Researcher: The site on this ester cyclase from Haloarchaeobius mixes greasy side chains with acidic ones, and exposed loop backbone with helix and strand. A binder has to cover the nonpolar parts without stranding polar groups away from water. Ours is a helical minibinder of 90 residues.

Target sequence: MPTLSPPAQTVRERREHACSLFESRWQTGQFDPDLVTEDYQACGLTTEPTDAAGEAAAVAAVHEAFPDLRTTVRAVVCEGDFVAVHFSATGTHERPIAGVSATGEQVRTGGMVLYAFEDGLVAESRTFLDVSSLLDVWDGIDSPST

Starting binder: DIKEKMRKLIRILQEAGFSFLDILQVILLFPELRRVFKARAQGGDPDADEKIEKVIEKLEKMFPNLDDEVKEEVLEMMKEIIEELKEKAR

A model of the two together, with the target as the first chain:
């Protein structure tokens, strides 16, 4: 007799898993290692892909620089082994990040994280940022008379 | 329009594979530069020229790994943005 495979992860379970991972990082600043594979990679946050510890450090730097960071999940799309989480975020730049001193600017952005699943866990995340909203910190720069 | 020029610059950097933190650094450095140019124009900061030089050096160092053609385009766009910031600060 062939061995029975364990039940596949449902679409609902995969969506909930991805939202939990997103929220733990971007809403609480925590990271649950039980949500990701042993060889997990995070892409798009740092210049090179990084592991779970490197991702936690990058996320912590964002939370430190923007202590009022607020993220909101706007949509979740699941297809096959992928879950895409569309989000919006706001925060005030109150502490240094990436060599830039605090500017006091209120920053708004949106983006998407694509989570790739492997055996019921996230093996890869890839972050895509909508920079158009970030440029609102530049409002008033084009004013010629003042 | 400086905002449109910056939007184009950022899209070039994204297409070249720049990360979230790299893009955030670019977005935040130019408002810092604007404040320093305004302080210089008002004559209230004796260290303004040194601060301007340090910010420009940081911006130029952010692009070491670009192809030469893309790097030239990015540097030219940066020069245009910087000159426009100087002009508006008067």
């Amino acid at each position: 007799m062939p061995t029975l495979s364990p039940p596949a992860q449902t679409v609902r379970e995969r969506r909930e898993h991805a939202c939990s991972l997103f929220e733990s990082r971007w809403q609480t600043g925590q990271f649950d290692p039980d949500l990701v594979t042993e060889d997990y990679q995070a892409c798009g946050l740092t210049t090179e892909p990084t592991d779970a510890a490197g991702e936690a450090a990058a996320v912590a730097a964002v939370h430190e620089a923007f202590p009022d960071l607020r993220t909101t999940v706007r949509a979740v799309v699941c297809e096959g082994d992928f879950v895409a989480v569309h989000f919006s975020a706001t925060g005030t730049h109150e502490r240094p990040i990436a060599g830039v001193s605090a500017t006091g600017e209120q920053v708004r952005t949106g983006g998407m994280v694509l989570y790739a699943f492997e055996d019921g866990l996230v093996a890869e995340s890839r972050t895509f940022l909508d920079v158009s909203s970030l440029l609102d910190v530049w409002d008033g720069i084009d004013s010629p008379s003042t | 329009d400086i905002k449109e020029k910056m939007r184009k610059l950022i899209r070039i950097l994204q297409e070249a594979g720049f990360s979230f933190l790299d893009i955030l650094q670019v977005i935040l450095l130019f408002p810092e530069l604007r404040r320093v140019f305004k302080a210089r124009a008002q004559g209230g900061d004796p260290d303004a020229d040194e601060k301007i030089e340090k910010v420009i050096e940081k911006l130029e160092k952010m692009f070491p790994n670009l192809d030469d053609e893309v790097k030239e385009e990015v540097l030219e766009m940066m020069k245009e943005i910087i000159e426009e910031l100087k002009e508006k600060a008067r």

How do they meet?

Modeller: Every structure and binding effect here is a computed prediction, with no laboratory measurement behind it. The binder's first helix lies against the target helix bearing V131, L135 and W138. Its second runs from the target loop at G44 and L45, past F66 and H93, to V100 and W138. Each variant is compared with the template, meaning the best design so far.

Researcher: What is your verdict on P31L, in the binder's second helix?

Modeller: Very favourable; predicted binding rises sharply. Proline touches only the target's W138, whereas leucine keeps that contact and reaches V137 and E105. The binder's L85 also settles against W138. Leucine probably helps by covering more nonpolar surface, and perhaps by restoring the backbone NH that proline denies a helix. P31L enters the template.

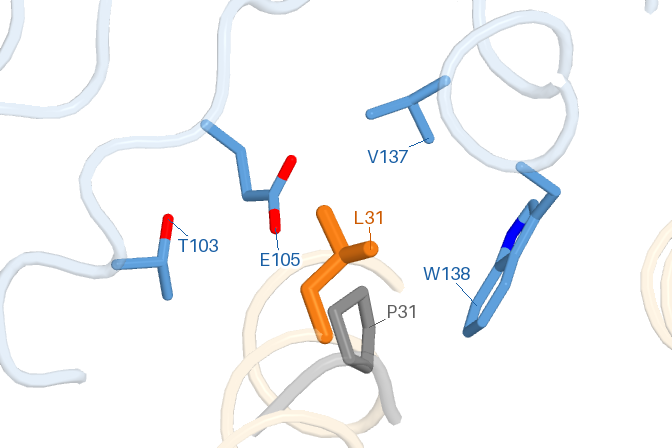
P31L beside the target's T103, E105, V137 and W138, with the old side chain in gray, the new one in orange and target residues in blue. Each close-up shows one of several predicted models, with close polar atoms joined by dashes; the text follows the consensus of the predictions, so the two can differ.

Researcher: Before I put I27V on the order sheet, does it hurt binding?

Modeller: No, it is predicted to help. In the second helix, isoleucine rests on the target's L134 and L135, while valine, one carbon smaller, keeps only L134. Elsewhere, binder K3 gains contact with target W138, and binder Q14 with target V131. The first helix may seat better, though the contacts at position 27 don't explain the gain themselves. I27V is carried forward.

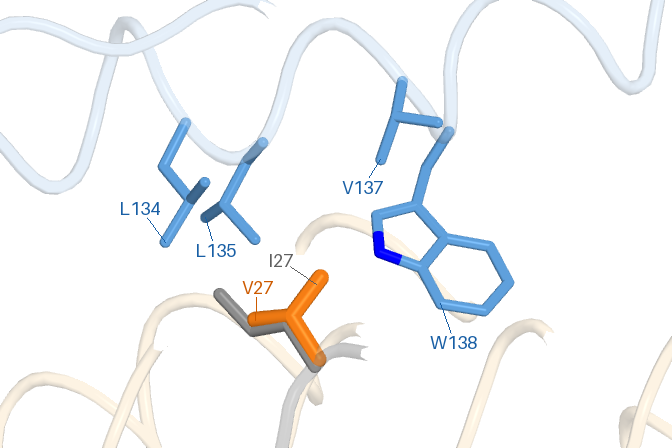
I27V with the target's L134, L135, V137 and W138.

Researcher: Does the S19N variant hold the target more tightly?

Modeller: Seemingly not; its modelled grip loosens. In the loop before the second helix, serine hydrogen-bonds to the backbone of target L45. The longer asparagine bonds to the backbone of T46 and T47 instead. Meanwhile binder Q14 loses target L129 and V131, and binder F20 loses target F87. The new bonds may come at the price of displacing those neighbours. Serine stays.

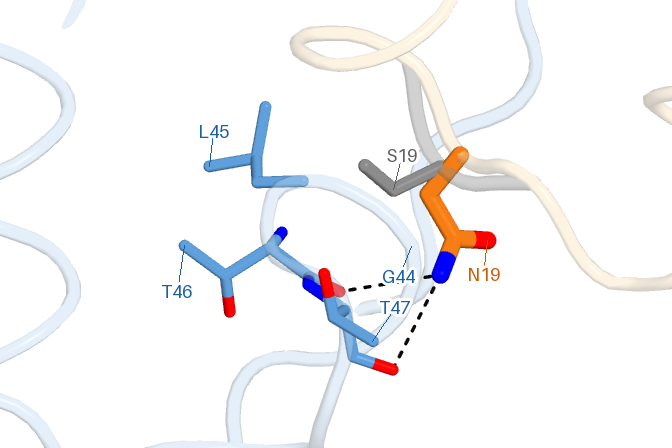
S19N beside the target loop of G44, L45, T46 and T47.

Researcher: What is R7A likely to do to binding?

Modeller: Likely nothing. Arginine in the first helix lies against the target's L135, and alanine scarcely reaches it. Since predicted binding holds, that contact appears dispensable. The template keeps arginine.

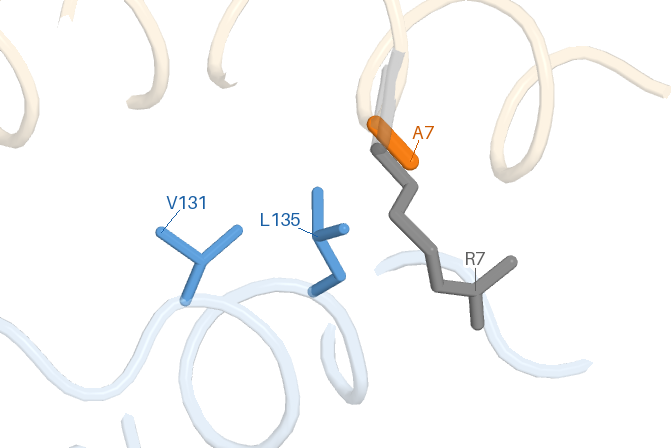
R7A with the target's V131 and L135.

Researcher: Evaluate the effect of I2R on affinity.

Modeller: No discernible effect on predicted affinity. Near the binder's N terminus, isoleucine touches the target's W138 and I141. Arginine keeps W138 and exchanges I141 for a salt bridge with D142. Exposed salt bridges often yield little because water already solvates both charges well, which may apply here. I2R is not adopted.

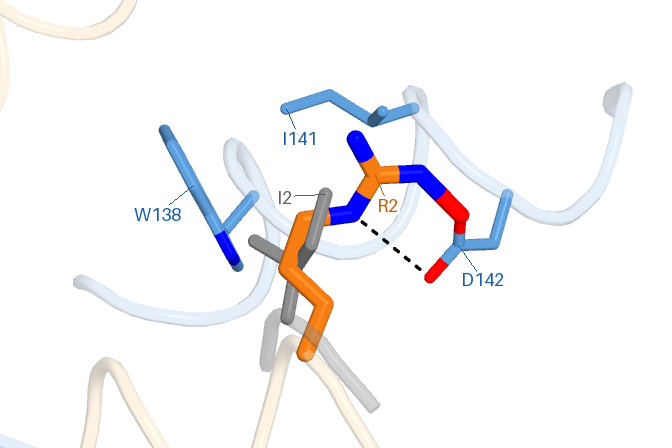
I2R with the target's W138, I141 and D142.

Researcher: Does L21H make this a better or a worse binder?

Modeller: A much worse one, by prediction. Near the start of the second helix, leucine nestles against the target's L45 and V62. Histidine retains the backbone hydrogen bond to L45 but loses both side-chain contacts, and binder Q14 and F20 lose contacts too. A flat, polar ring seems poorly suited to this aliphatic patch. Leucine remains.

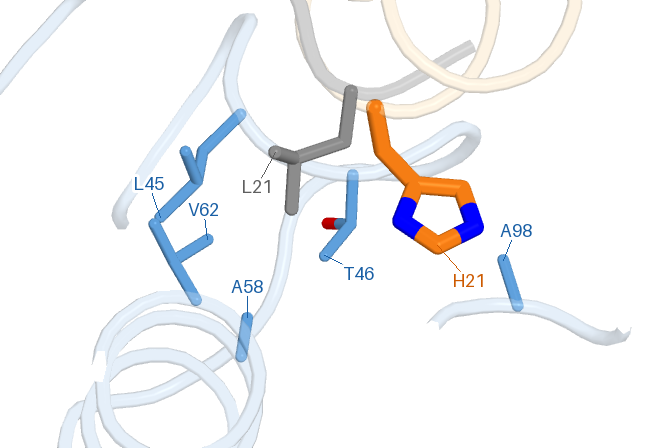
L21H among the target's L45, T46, A58, V62 and A98.

Researcher: And your verdict on R35K?

Modeller: Favourable; computed binding goes up. At this far end of the second helix, either side chain hydrogen-bonds to the backbone of target A102, but lysine also lies against T103. Binder L31 gains T103 as well, and binder E32 reaches target S101. With the charge unchanged, the slimmer tip may let the helix sit closer to this loop. R35K joins P31L and I27V in the template.

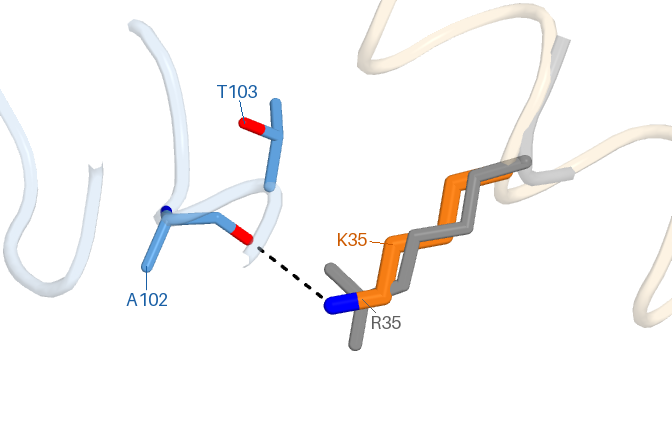
R35K beside the target's A102 and T103.

Researcher: Would K3R hurt binding if I ordered it?

Modeller: No, the prediction is essentially neutral. Lysine in the first helix touches the target's L135 and W138 and pairs with D136 and D139. Arginine keeps L135 and the D139 salt bridge but gives up the rest. Either positive residue seems adequate beside these acids, and the template retains lysine.

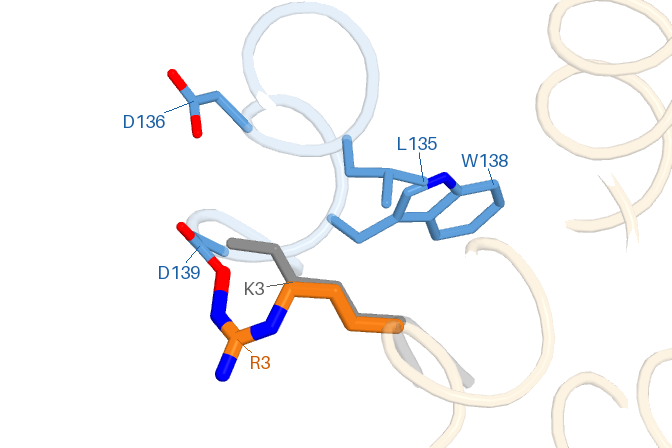
K3R with the target's L135, D136, W138 and D139.

Researcher: Does the L21I variant grip more tightly?

Modeller: Seemingly not; the predicted hold weakens. Isoleucine keeps the backbone bond and side-chain contact with target L45 but misses V62, and neighbouring binder F20 loses target T109. The two isomers are similarly greasy, so shape is the likely cause: isoleucine branches nearer the backbone. The template is unchanged.

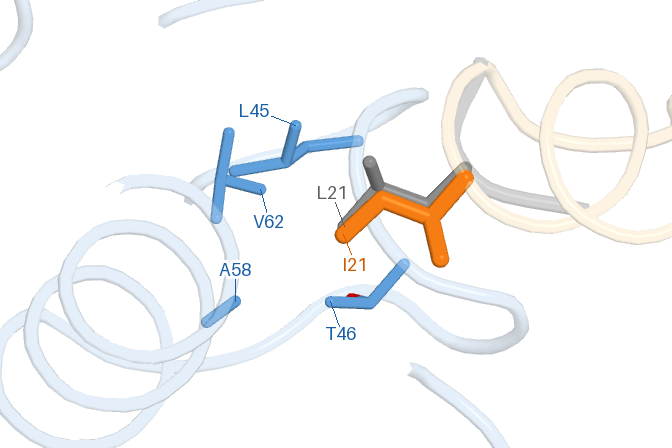
L21I with the target's L45, T46, A58 and V62.

Researcher: What should we expect from R7Y?

Modeller: Little or no change in predicted binding. Tyrosine keeps arginine's contact with target L135 and adds V131, while binder F20 loses target T109. With alanine, arginine and tyrosine all comparable, position 7 looks tolerant of both size and charge. R7Y is left out.

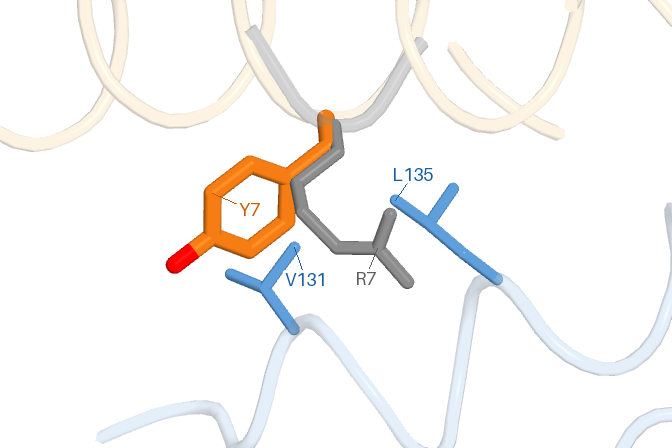
R7Y against the target's V131 and L135.

Researcher: How does V27L affect affinity?

Modeller: Computed affinity stays about level. Valine touches only target L134, while leucine extends to V137 and W138, without evident benefit. Since the larger leucine matches valine, the earlier gain over isoleucine is unlikely to reflect size alone. Valine stays.

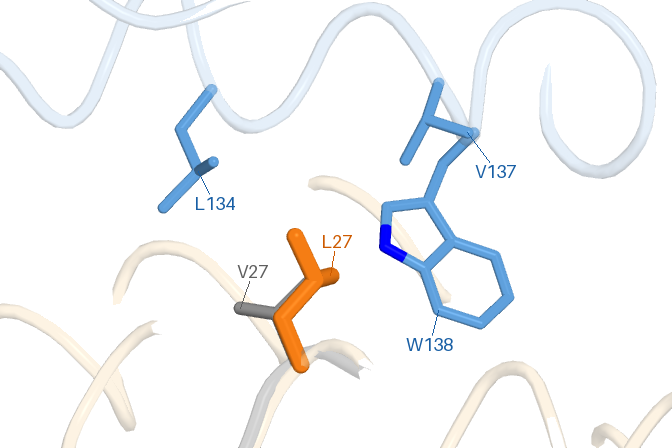
V27L with the target's L134, V137 and W138.

Researcher: Is the binder better or worse with L28R?

Modeller: Far worse in the prediction. Leucine, midway along the second helix, fits against the target's F66, H93 and V100. Arginine leaves all of them and touches G99, and the binder shifts on the target, with binder M6 losing target W138. A long, charged side chain probably cannot be accommodated in this largely nonpolar recess. The template keeps leucine.

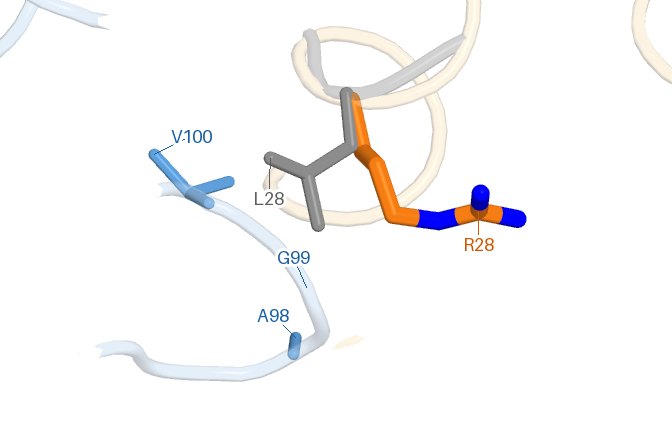
L28R near the target's A98, G99 and V100, with the old binder superimposed on the new pose.

Researcher: What verdict does D67E get?

Modeller: Neutral; predicted binding is flat. The position lies in a binder loop, and neither acid makes a lasting contact with the target. Lengthening it by a methylene has little to act on, and it is not carried forward.

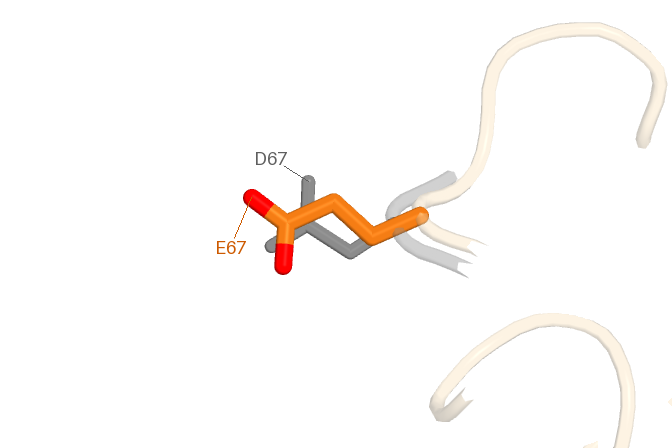
D67E, with no target residue near enough to be drawn.

Researcher: Before D22S goes on the order sheet, does it cost any binding?

Modeller: No, it is modelled as essentially neutral. Early in the second helix, aspartate both touches and hydrogen-bonds to the target's T47. Serine keeps just the hydrogen bond, which suggests that the negative charge is unnecessary. Aspartate remains in the template.

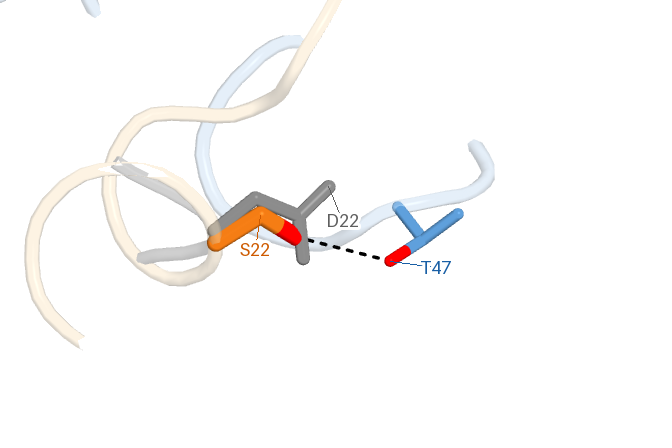
D22S beside the target's T47.

Researcher: Does the L28E variant hold on more tightly?

Modeller: Seemingly not; its predicted grip is far looser. Glutamate still touches target H93 and V100, and even hydrogen-bonds to H93 and T103, but it loses F66. Binder Q14 and F20 also shed contacts. The new bonds probably cannot repay the cost of taking a carboxylate out of water. Both charges fare badly here, and both lose F66, so leucine stays.

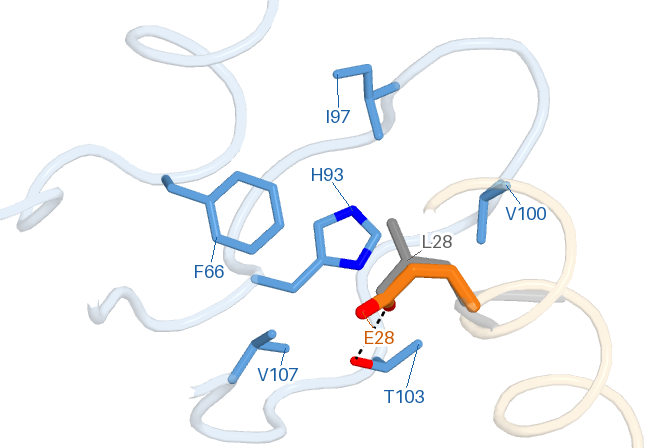
L28E among the target's F66, H93, I97, V100, T103 and V107.

Researcher: What is L21Y likely to do?

Modeller: Likely diminish binding, by a lot. Tyrosine keeps the backbone bond to target L45, touches V62 and reaches I97, but loses leucine's side-chain contact with L45. Binder F20 loses target F87 and T109, and binder D22 no longer rests on target T47. The bulky ring may push this segment out of place. Every replacement at position 21 disturbs F20, and only leucine touches both L45 and V62. L21Y is dropped.

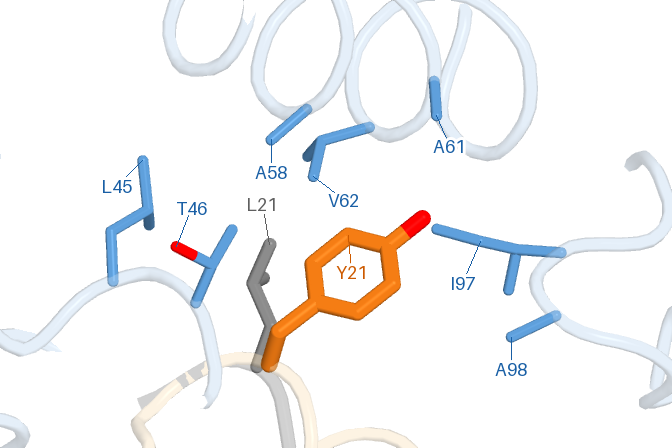
L21Y among the target's L45, T46, A58, A61, V62, I97 and A98.

Researcher: Which design comes out best overall?

Modeller: The one carrying P31L, I27V and R35K. It is predicted to bind far better than the start, and its interface is modelled with confidence.

Final binder: DIKEKMRKLIRILQEAGFSFLDILQVVLLFLELRKVFKARAQGGDPDADEKIEKVIEKLEKMFPNLDDEVKEEVLEMMKEIIEELKEKAR

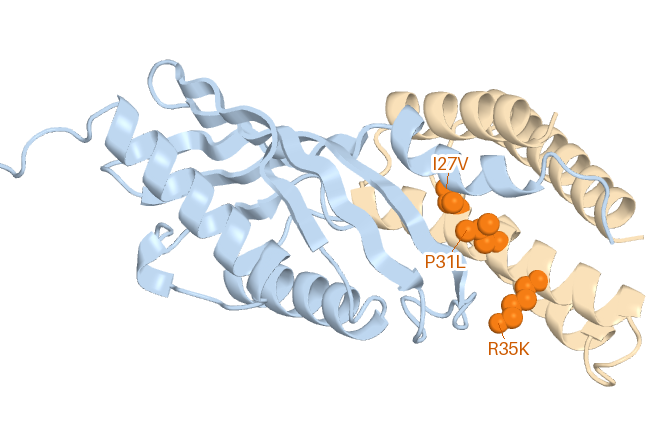
The final complex, with the target in pale blue, the binder in pale orange and the side chains that differ from the start as orange spheres.

Researcher: What does this target want from a binder?

Modeller: The predictions favour a well-fitted nonpolar face on the binder's second helix. That means leucine at 21 against target L45 and V62, leucine at 28 against F66, H93 and V100, and leucine rather than proline at 31 against V137 and W138. Binder position 27 does well with valine or leucine. Binder F20 and Q14 are never substituted, but their contacts often slip in weaker variants, so they look worth preserving.

Around that face, the predictions favour serine over asparagine at binder position 19 and lysine over arginine at 35, each bonding to target loop backbone. Binder positions 2, 3, 7, 22 and 67 tolerate the substitutions tried, without gain. They argue against charge at 28, rings or early branching at 21, and any new hydrogen bond that costs the surrounding nonpolar fit.